Biochemist: The target is Rho GTPase-activating protein gacHH from Dictyostelium discoideum, with this sequence: SNKESLPFRRDVIEKVINHLRENSLDTEGIFRLSGNMESVRGIVKSFAHGEPNLSFEVHNISNALKHYLRSLDPPLIPYEFFLMLLDARKNEDAETIRNIFWKIPSDNRVVLTLLVDLMVKISENSNVNKMNSKNLSIVFGPTILKPRTPTLDRMALMTETQLQCGIIQTFIEDFHYIF

The starting antibody Fv, numbered sequentially along each chain, is: VH: EVQLVESGGDLVQPGGSLRLSCAASGFTFSRYYMHWVRQAPGKGLEWVSFISDDSSPILYADSVKDRFTISRDNAKKSLYLQMTSLRAEDTAVYYCAKDKWDAFDIWGQGTLVTVSS VL: EIVMTQSPATLSVSPGERATLSCRASQSVRSDLHWYQQKPGQAPRRLIYYASTRATGIPARFSGSGSGTEFTLTISSLQSEDFAIYYCQQWHKWPPTFGGGTKVEIK

In silico complex, binder last:
């Protein structure tokens, strides 16, 4: 519903990503392990108001970023790119994914680049933090890539979910080619 | 002590329905992804379904995807599998499994579902 | 979907001897390969995760190796409690899949 949608604040997202880059690369289960939901809700509110409060344990910050990104309307990857990206992923066409990425509006591209770069850094240290590209794709696939109109067809939803995750995994694994 | 306890397995006729439950204790259930895995008598292990900590995403094996529904209630520390349109090939012990880094670190004892005329 | 093939289906080994179990993936799973032990009437027990890391409480006689498409579980000196069925499992790609199992039994 519209009460759950939050404004896109590039400067806030950048500050949060930079904090996590400095503090999360050795953290087991980062982005996957849940935080304290009362704290997480409060942190998300601080992001939405443009005054990010980062004086919390790192799991609360990472969960807050995840929930904030999930609440964006439009999402970080704007709605018009959803079907194009899914189709390119279905065809295993990384060149087309790269071409689509560069058509995304510049503020969204900058944030997406910083976010995926963070995911690359985390995945490069997955022997410590346990978060490889597939684990991160489960977290971020449905978080940042969403259809304008959610399907009610259960089979279509499953296919979309697999492709959403696949796109994020491609971003991480082919980062230097796509970004 | 970390435990998963399944219940709800029964003998049902083809086309019937069952709801399996899994009660979790001894760990913070809401922090972990969960799975159902089944094993037909005398056969190997087959993954059935996955649910994330907040139920987004959810995924199913192709063999069950139009008939089974996984759900969780984090307040009750419970995992569920609603099964419909049951077939003979669904006969199996059904295990509830806790995900830890893409492997299943804790398994329940299993509950037997038998689908027979 | 990635097909996991275990061999041999049955391995007959004397106590105190070495057992070597093979698991092959139809495409690369990198190191995302896990091993389980299952005794009759019991749930599976995780032995090894990420190809070579022993789970907590697993004796040092169990070791795992391999990457890509070929993986090995080795039991260096079989004990009476090690006679069981062993399964490999991948989750590099959806869906998670298991091998067919290798039964280790007394020769």
């Amino acid at each position: 519903s519209n009460k759950e949608s939050l404004p896109f604040r590039r400067d806030v997202i950048e500050k949060v990503i930079n904090h996590l880059r400095e503090n999360s690369l050795d953290t087991e289960g980062i982005f996957r392990l849940s935080g304290n939901m009362e704290s997480v809700r409060g942190i998300v509110k601080s992001f939405a108001h443009g005054e990010p409060n980062l004086s919390f344990e790192v799991h609360n910050i990472s969960n807050a970023l995840k929930h904030y990104l999930r609440s964006l309307d439009p999402p970080l990857i704007p709605y018009e790119f959803f079907l194009m990206l899914l189709d390119a992923r279905k065809n295993e066409d990384a060149e087309t994914i790269r071409n689509i990425f560069w058509k995304i509006p510049s503020d969204n591209r900058v944030v997406l680049t910083l976010l995926v770069d963070l995911m690359v850094k985390i995945s490069e240290n997955s022997n410590v933090n346990k978060m490889n590209s597939k684990n991160l794709s489960i977290v971020f696939g449905p978080t940042i890539l969403k259809p304008r109109t959610p399907t009610l067809d259960r089979m279509a939803l499953m296919t979309e979910t697999q492709l959403q995750c696949g796109i994020i995994q491609t971003f991480i694994e082919d980062f230097h080619y796509i970004f | 002590e970390v435990q998963l306890v399944e219940s709800g397995g029964d003998l049902v006729q083809p086309g019937g329905s069952l709801r399996l439950s899994c009660a979790a204790s001894g760990f913070t259930f809401s922090r972990y992804y969960m799975h159902w895995v089944r094993q037909a008598p005398g056969k190997g292990l087959e993954w059935v379904s996955f649910i994330s900590d907040d139920s987004s995403p959810i995924l199913y094996a192709d063999s069950v995807k139009d008939r089974f529904t996984i759900s969780r209630d984090n307040a009750k520390k419970s995992l569920y599998l609603q099964m419909t349109s049951l077939r003979a090939e669904d006969t199996a012990v059904y295990y509830c499994a806790k995900d830890k880094w893409d492997a299943f670190d804790i398994w329940g004892q299993g509950t037997l579902v038998t689908v027979s005329s | 979907e990635i097909v996991m093939t275990q061999s041999p289906a049955t391995l007959s080994v004397s106590p105190g001897e070495r057992a070597t179990l093979s698991c092959r993936a139809s495409q690369s799973v990198r190191s995302d390969l896990h091993w389980y032990q299952q005794k009759p009437g019991q749930a599976p027990r995780r032995l090894i995760y990420y190809a070579s890391t022993r789970a907590t409480g697993i004796p040092a006689r169990f070791s795992g190796s391999g990457s890509g498409t070929e993986f090995t579980l080795t039991i260096s000196s079989l004990q009476s409690e090690d006679f069981a069925i062993y399964y490999c499992q991948q989750w590099h790609k959806w869906p998670p899949t298991f091998g067919g199992g290798t039964k280790v039994e007394i020769k």

Structural biologist: Every structure and every effect on binding here is a computed prediction, not a measurement.

Biochemist: In the first trial, what does VH P57->I do to the interaction?

Structural biologist: The proline, in CDR-H2, rests against target I138, P142 and T161. Nothing notable is predicted; the interaction holds, and the start remains the incumbent. Isoleucine meets the same residues, so its extra bulk apparently adds little.

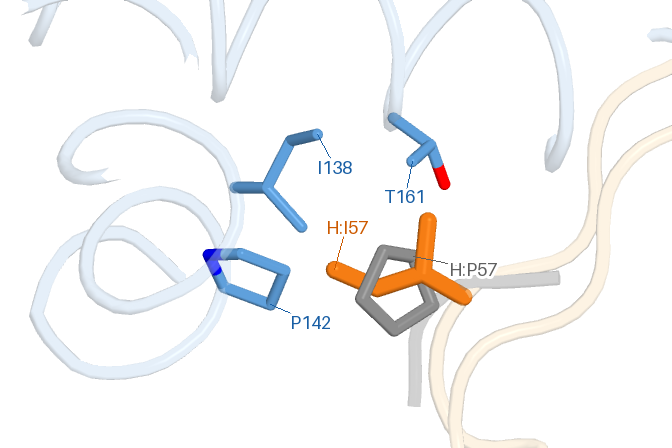
VH P57->I beside target I138, P142 and T161, with the old side chain gray, the new one orange and target residues blue. In every panel, a dashed line is a polar contact in that particular model; the text follows the consensus of the predictions, so the two can differ.

Biochemist: Suppose someone swaps in VH W101->T. Is that an upgrade?

Structural biologist: This CDR-H3 tryptophan spreads across target E28, G29, R32, L33 and K130. The prediction is more of a wash, so tryptophan stays. Threonine keeps only the contact with target K130, and the contacts don't explain why losing so much packing costs so little.

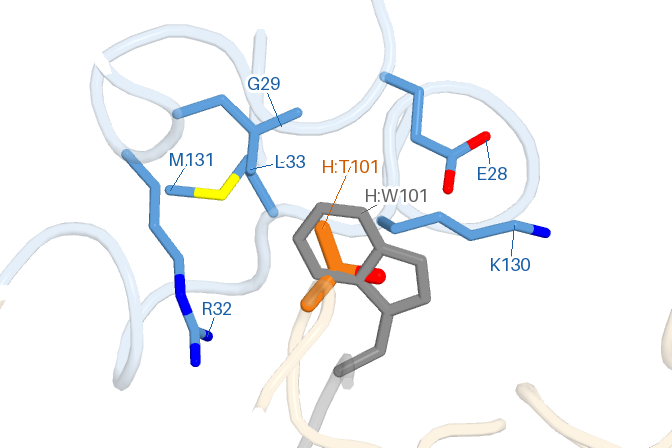
VH W101->T with target E28, G29, R32, L33, K130 and M131.

Biochemist: If we introduce VH P57->V, should we expect the binder to improve?

Structural biologist: Again we replace the proline lying against target I138, P142 and T161. Yes, improvement is expected, and this becomes the incumbent. Valine keeps those contacts and adds target C165. Since isoleucine brings no gain, a compact branched side chain probably fits this largely nonpolar patch better.

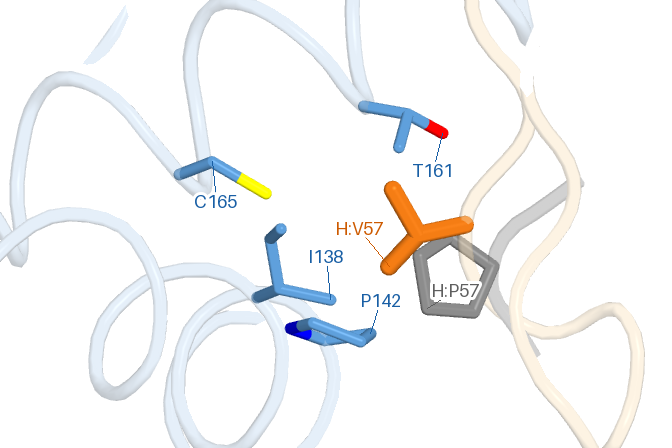
VH P57->V with target I138, P142, T161 and C165.

Biochemist: How's binding affected by VH L59->V?

Structural biologist: In the incumbent, this CDR-H2 leucine leans on target Q162. Predicted binding isn't really affected, and leucine stays. Valine touches the same glutamine, so shortening the side chain seems to offer nothing new.

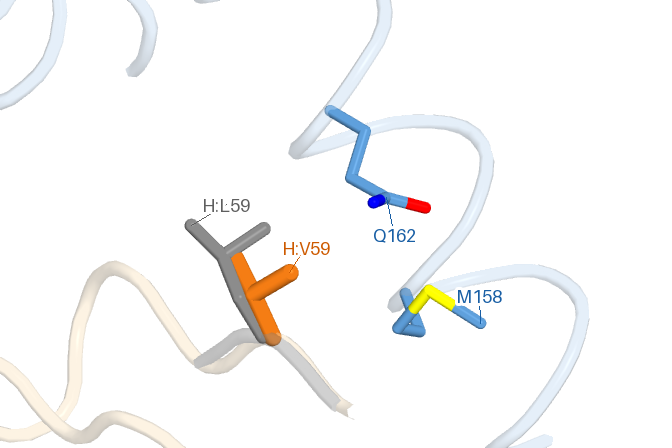
VH L59->V with target M158 and Q162.

Biochemist: Tell me what VH D54->Y does to the interaction.

Structural biologist: The aspartate, also in CDR-H2, forms a salt bridge with target R70. The substitution slightly loosens the modelled interaction and is dropped. Tyrosine only grazes target S34, probably a poor trade for a charge pair.

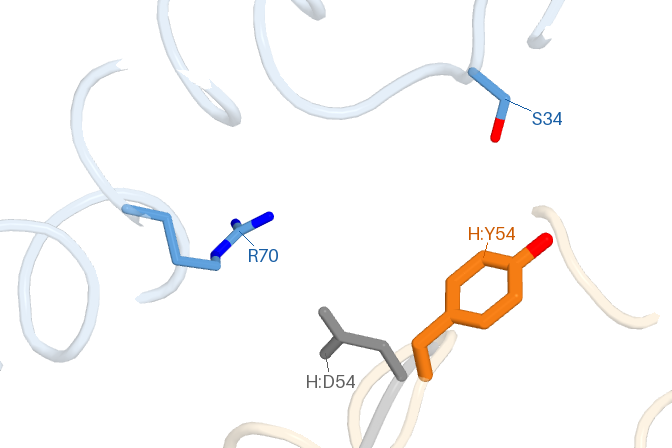
VH D54->Y with target S34 and R70.

Biochemist: Suppose we swap in VH L59->F. Would that be an upgrade?

Structural biologist: The leucine's partner is still target Q162. Yes, it's a predicted upgrade, and phenylalanine joins the incumbent. The ring lies against that same glutamine. Its longer, flatter shape may cover the surface better, though the contacts alone don't show why it wins.

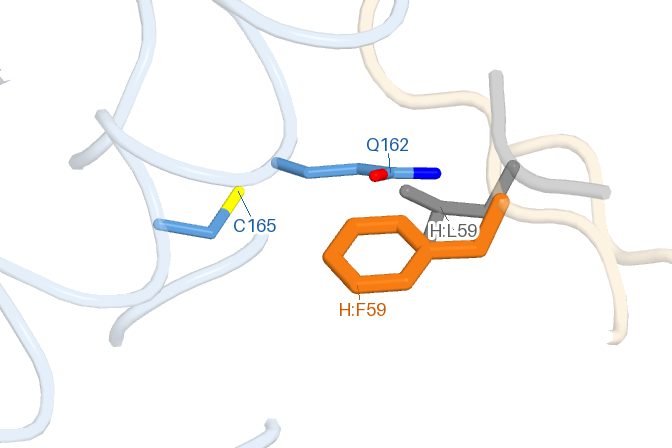
VH L59->F with target Q162 and C165.

Biochemist: If we introduce VL K93->Y, should we expect improvement?

Structural biologist: This CDR-L3 lysine just brushes target Q169 and E173. No, expect no meaningful change; the incumbent stands. Tyrosine settles against both and hydrogen-bonds to E173. Losses elsewhere may offset that, including the backbone hydrogen bond between VL W91 and target K134.

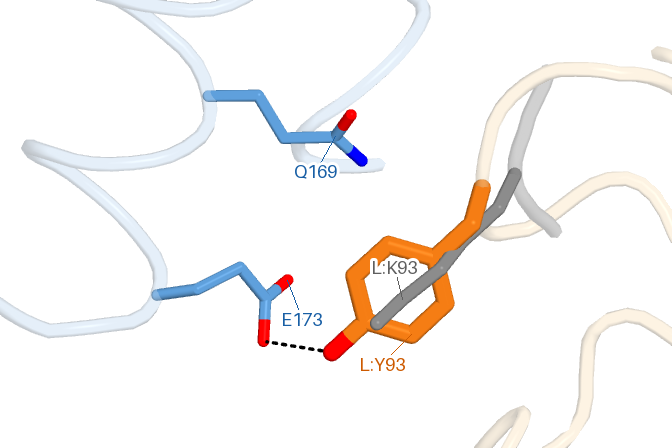
VL K93->Y with target Q169 and E173.

Biochemist: And how's binding affected by VL K93->D?

Structural biologist: We start from the same lysine, hardly engaging target Q169 and E173. The predicted effect is positive, and aspartate is carried forward. It hydrogen-bonds to target Q169, though that may not be the cause of the gain. Simple charge matching doesn't explain it, since nearby target E173 is also acidic.

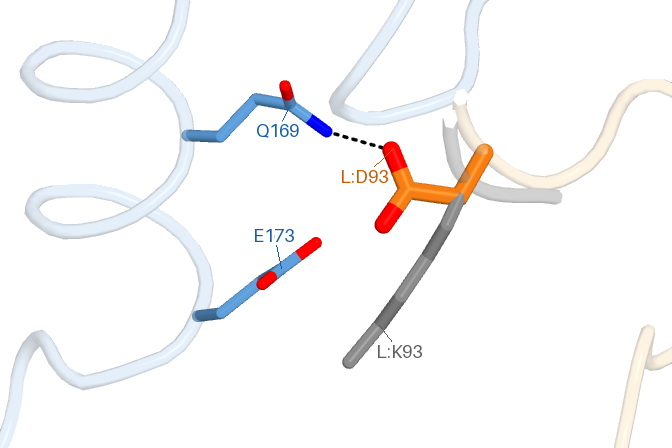
VL K93->D with target Q169 and E173.

Biochemist: What do VH R31->S and VL W91->E together do to the interaction?

Structural biologist: VH R31, in CDR-H1, has a backbone hydrogen bond to target R32. VL W91, in CDR-L3, presses against target K134 and makes a backbone hydrogen bond to it. The pair greatly loosens the predicted interaction, so neither is kept.

Serine hydrogen-bonds to target S34. Glutamate retains the backbone bond, hydrogen-bonds to target N132 and forms a salt bridge with target K134, while VH D102 loses its own bridge to that lysine. Trading aromatic packing for a competing charge may be the problem, but this trial can't separate the substitutions.

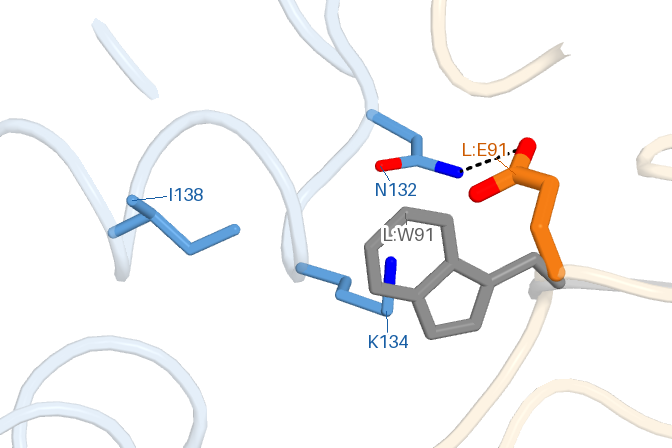
VL W91->E with target N132, K134 and I138.

Biochemist: Suppose someone combines VH D102->S with VL W91->E. Is that an upgrade?

Structural biologist: VH D102, in CDR-H3, hydrogen-bonds to target N132 and N135 and pairs with target K134, the lysine that VL W91 lies against. No, it's a computed downgrade, and the incumbent stays.

Serine keeps only the bond to target N135. Glutamate contacts target K134, forms a salt bridge with it and makes a backbone hydrogen bond to target N132. Both trials with this glutamate also lose the bond from VL D93 to target Q169. That casts suspicion on VL W91->E, although neither tests it alone.

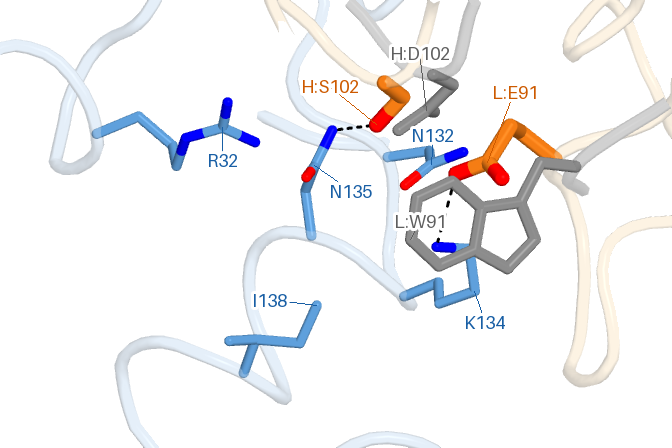
VL W91->E and VH D102->S with target R32, N132, K134, N135 and I138.

Biochemist: If we introduce VH R31->T and VL H92->L, should the binder improve?

Structural biologist: The arginine has its backbone hydrogen bond to target R32, while the CDR-L3 histidine only skims target N132 and K134. Yes, improvement is expected, and both enter the incumbent. Threonine preserves the backbone bond, leucine nestles against target N132, and VL R30 gains a hydrogen bond to target S126. Closer VL packing is a plausible reason, but the credit belongs to the pair.

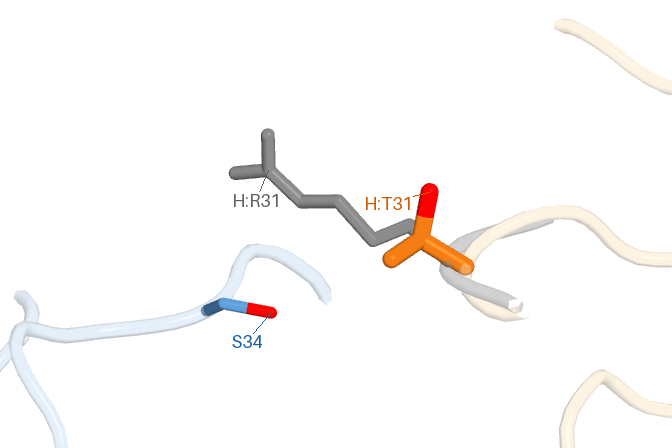
VH R31->T with target S34.

Biochemist: How's binding affected by VH F59->Q?

Structural biologist: The phenylalanine now touches both target Q162 and C165. Modelled binding hardly moves, so it stays. Glutamine lies along target Q162 and hydrogen-bonds to it, perhaps making up for the lost C165 contact. With leucine and valine in mind, reach may matter more here than aromatic character.

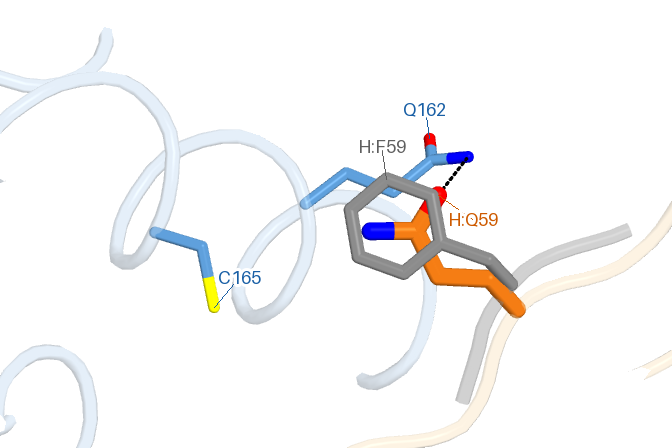
VH F59->Q with target Q162 and C165.

Biochemist: Say what VH Y33->D does to the interaction.

Structural biologist: This CDR-H1 tyrosine sits against target R32 and I138. The substitution is predicted to loosen the interaction and isn't kept. Aspartate forms a salt bridge with target R32 but gives up I138. The ring probably suits both the arginine and its hydrophobic neighbor in a way a small acid can't.

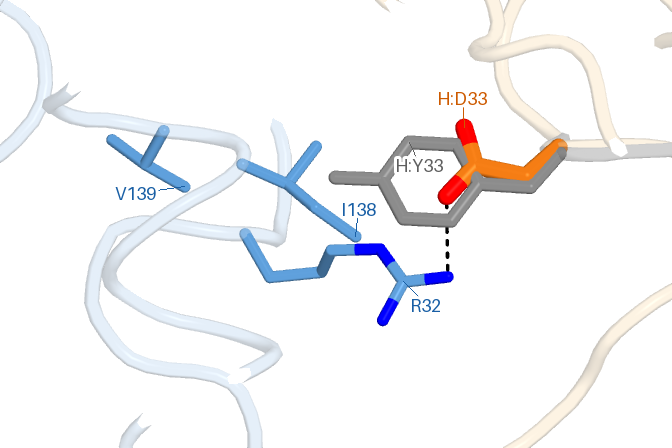
VH Y33->D with target R32, I138 and V139.

Biochemist: Suppose someone swaps in VL D93->L. Would that be an upgrade?

Structural biologist: The aspartate hydrogen-bonds to target Q169. No, the prediction is a wash, and aspartate remains. Leucine makes only glancing contact with target Q169 and E173, which suggests the hydrogen bond is dispensable. The contacts leave this position's preferences unexplained.

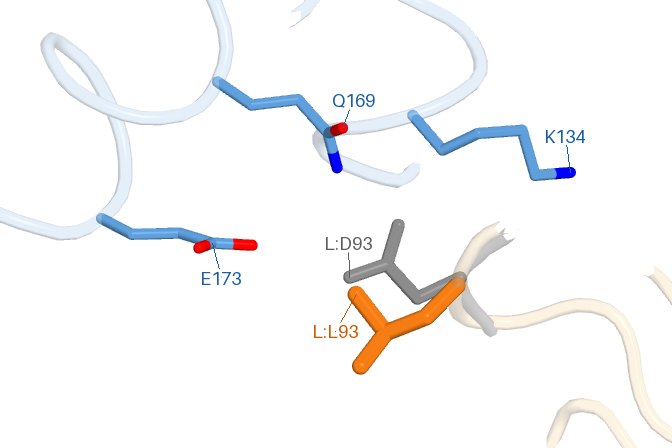
VL D93->L with target K134, Q169 and E173.

Biochemist: Which design is best overall?

Structural biologist: The incumbent carrying VH R31->T, P57->V and L59->F, with VL H92->L and K93->D. Its predicted binding is far better than the start's, and its interface is modelled with confidence. The sequence is: VH: EVQLVESGGDLVQPGGSLRLSCAASGFTFSTYYMHWVRQAPGKGLEWVSFISDDSSVIFYADSVKDRFTISRDNAKKSLYLQMTSLRAEDTAVYYCAKDKWDAFDIWGQGTLVTVSS VL: EIVMTQSPATLSVSPGERATLSCRASQSVRSDLHWYQQKPGQAPRRLIYYASTRATGIPARFSGSGSGTEFTLTISSLQSEDFAIYYCQQWLDWPPTFGGGTKVEIK

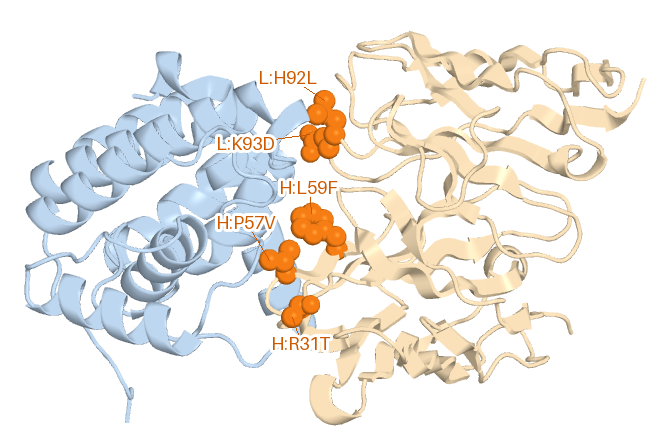
The whole final complex, with the target pale blue, the binder pale orange and side chains that differ from the start as orange spheres.

Biochemist: So what does this target want from a binder?

Structural biologist: The predictions favor a compact valine at VH 57 against target I138, P142, T161 and C165, and a longer side chain at VH 59, phenylalanine or glutamine, against target Q162. They favor keeping aromatic VH Y33 over target R32 and I138, with VH F50 and VL W94 also lining that isoleucine.

Around target K134, the preferred arrangement has VL W91 supplying the packing and VH D102 the negative charge. Threonine at VH 31 and leucine at VL 92 are favored as a pair. There is more freedom at VL 93, where aspartate and leucine fare alike, and at VH 101, where threonine can stand in for tryptophan.

The predictions argue against aspartate at VH 33, mildly against tyrosine at VH 54, and against glutamate at VL 91 in both combinations tried. Each trial that trades an aromatic ring for an acid gains a salt bridge, yet has weaker predicted binding.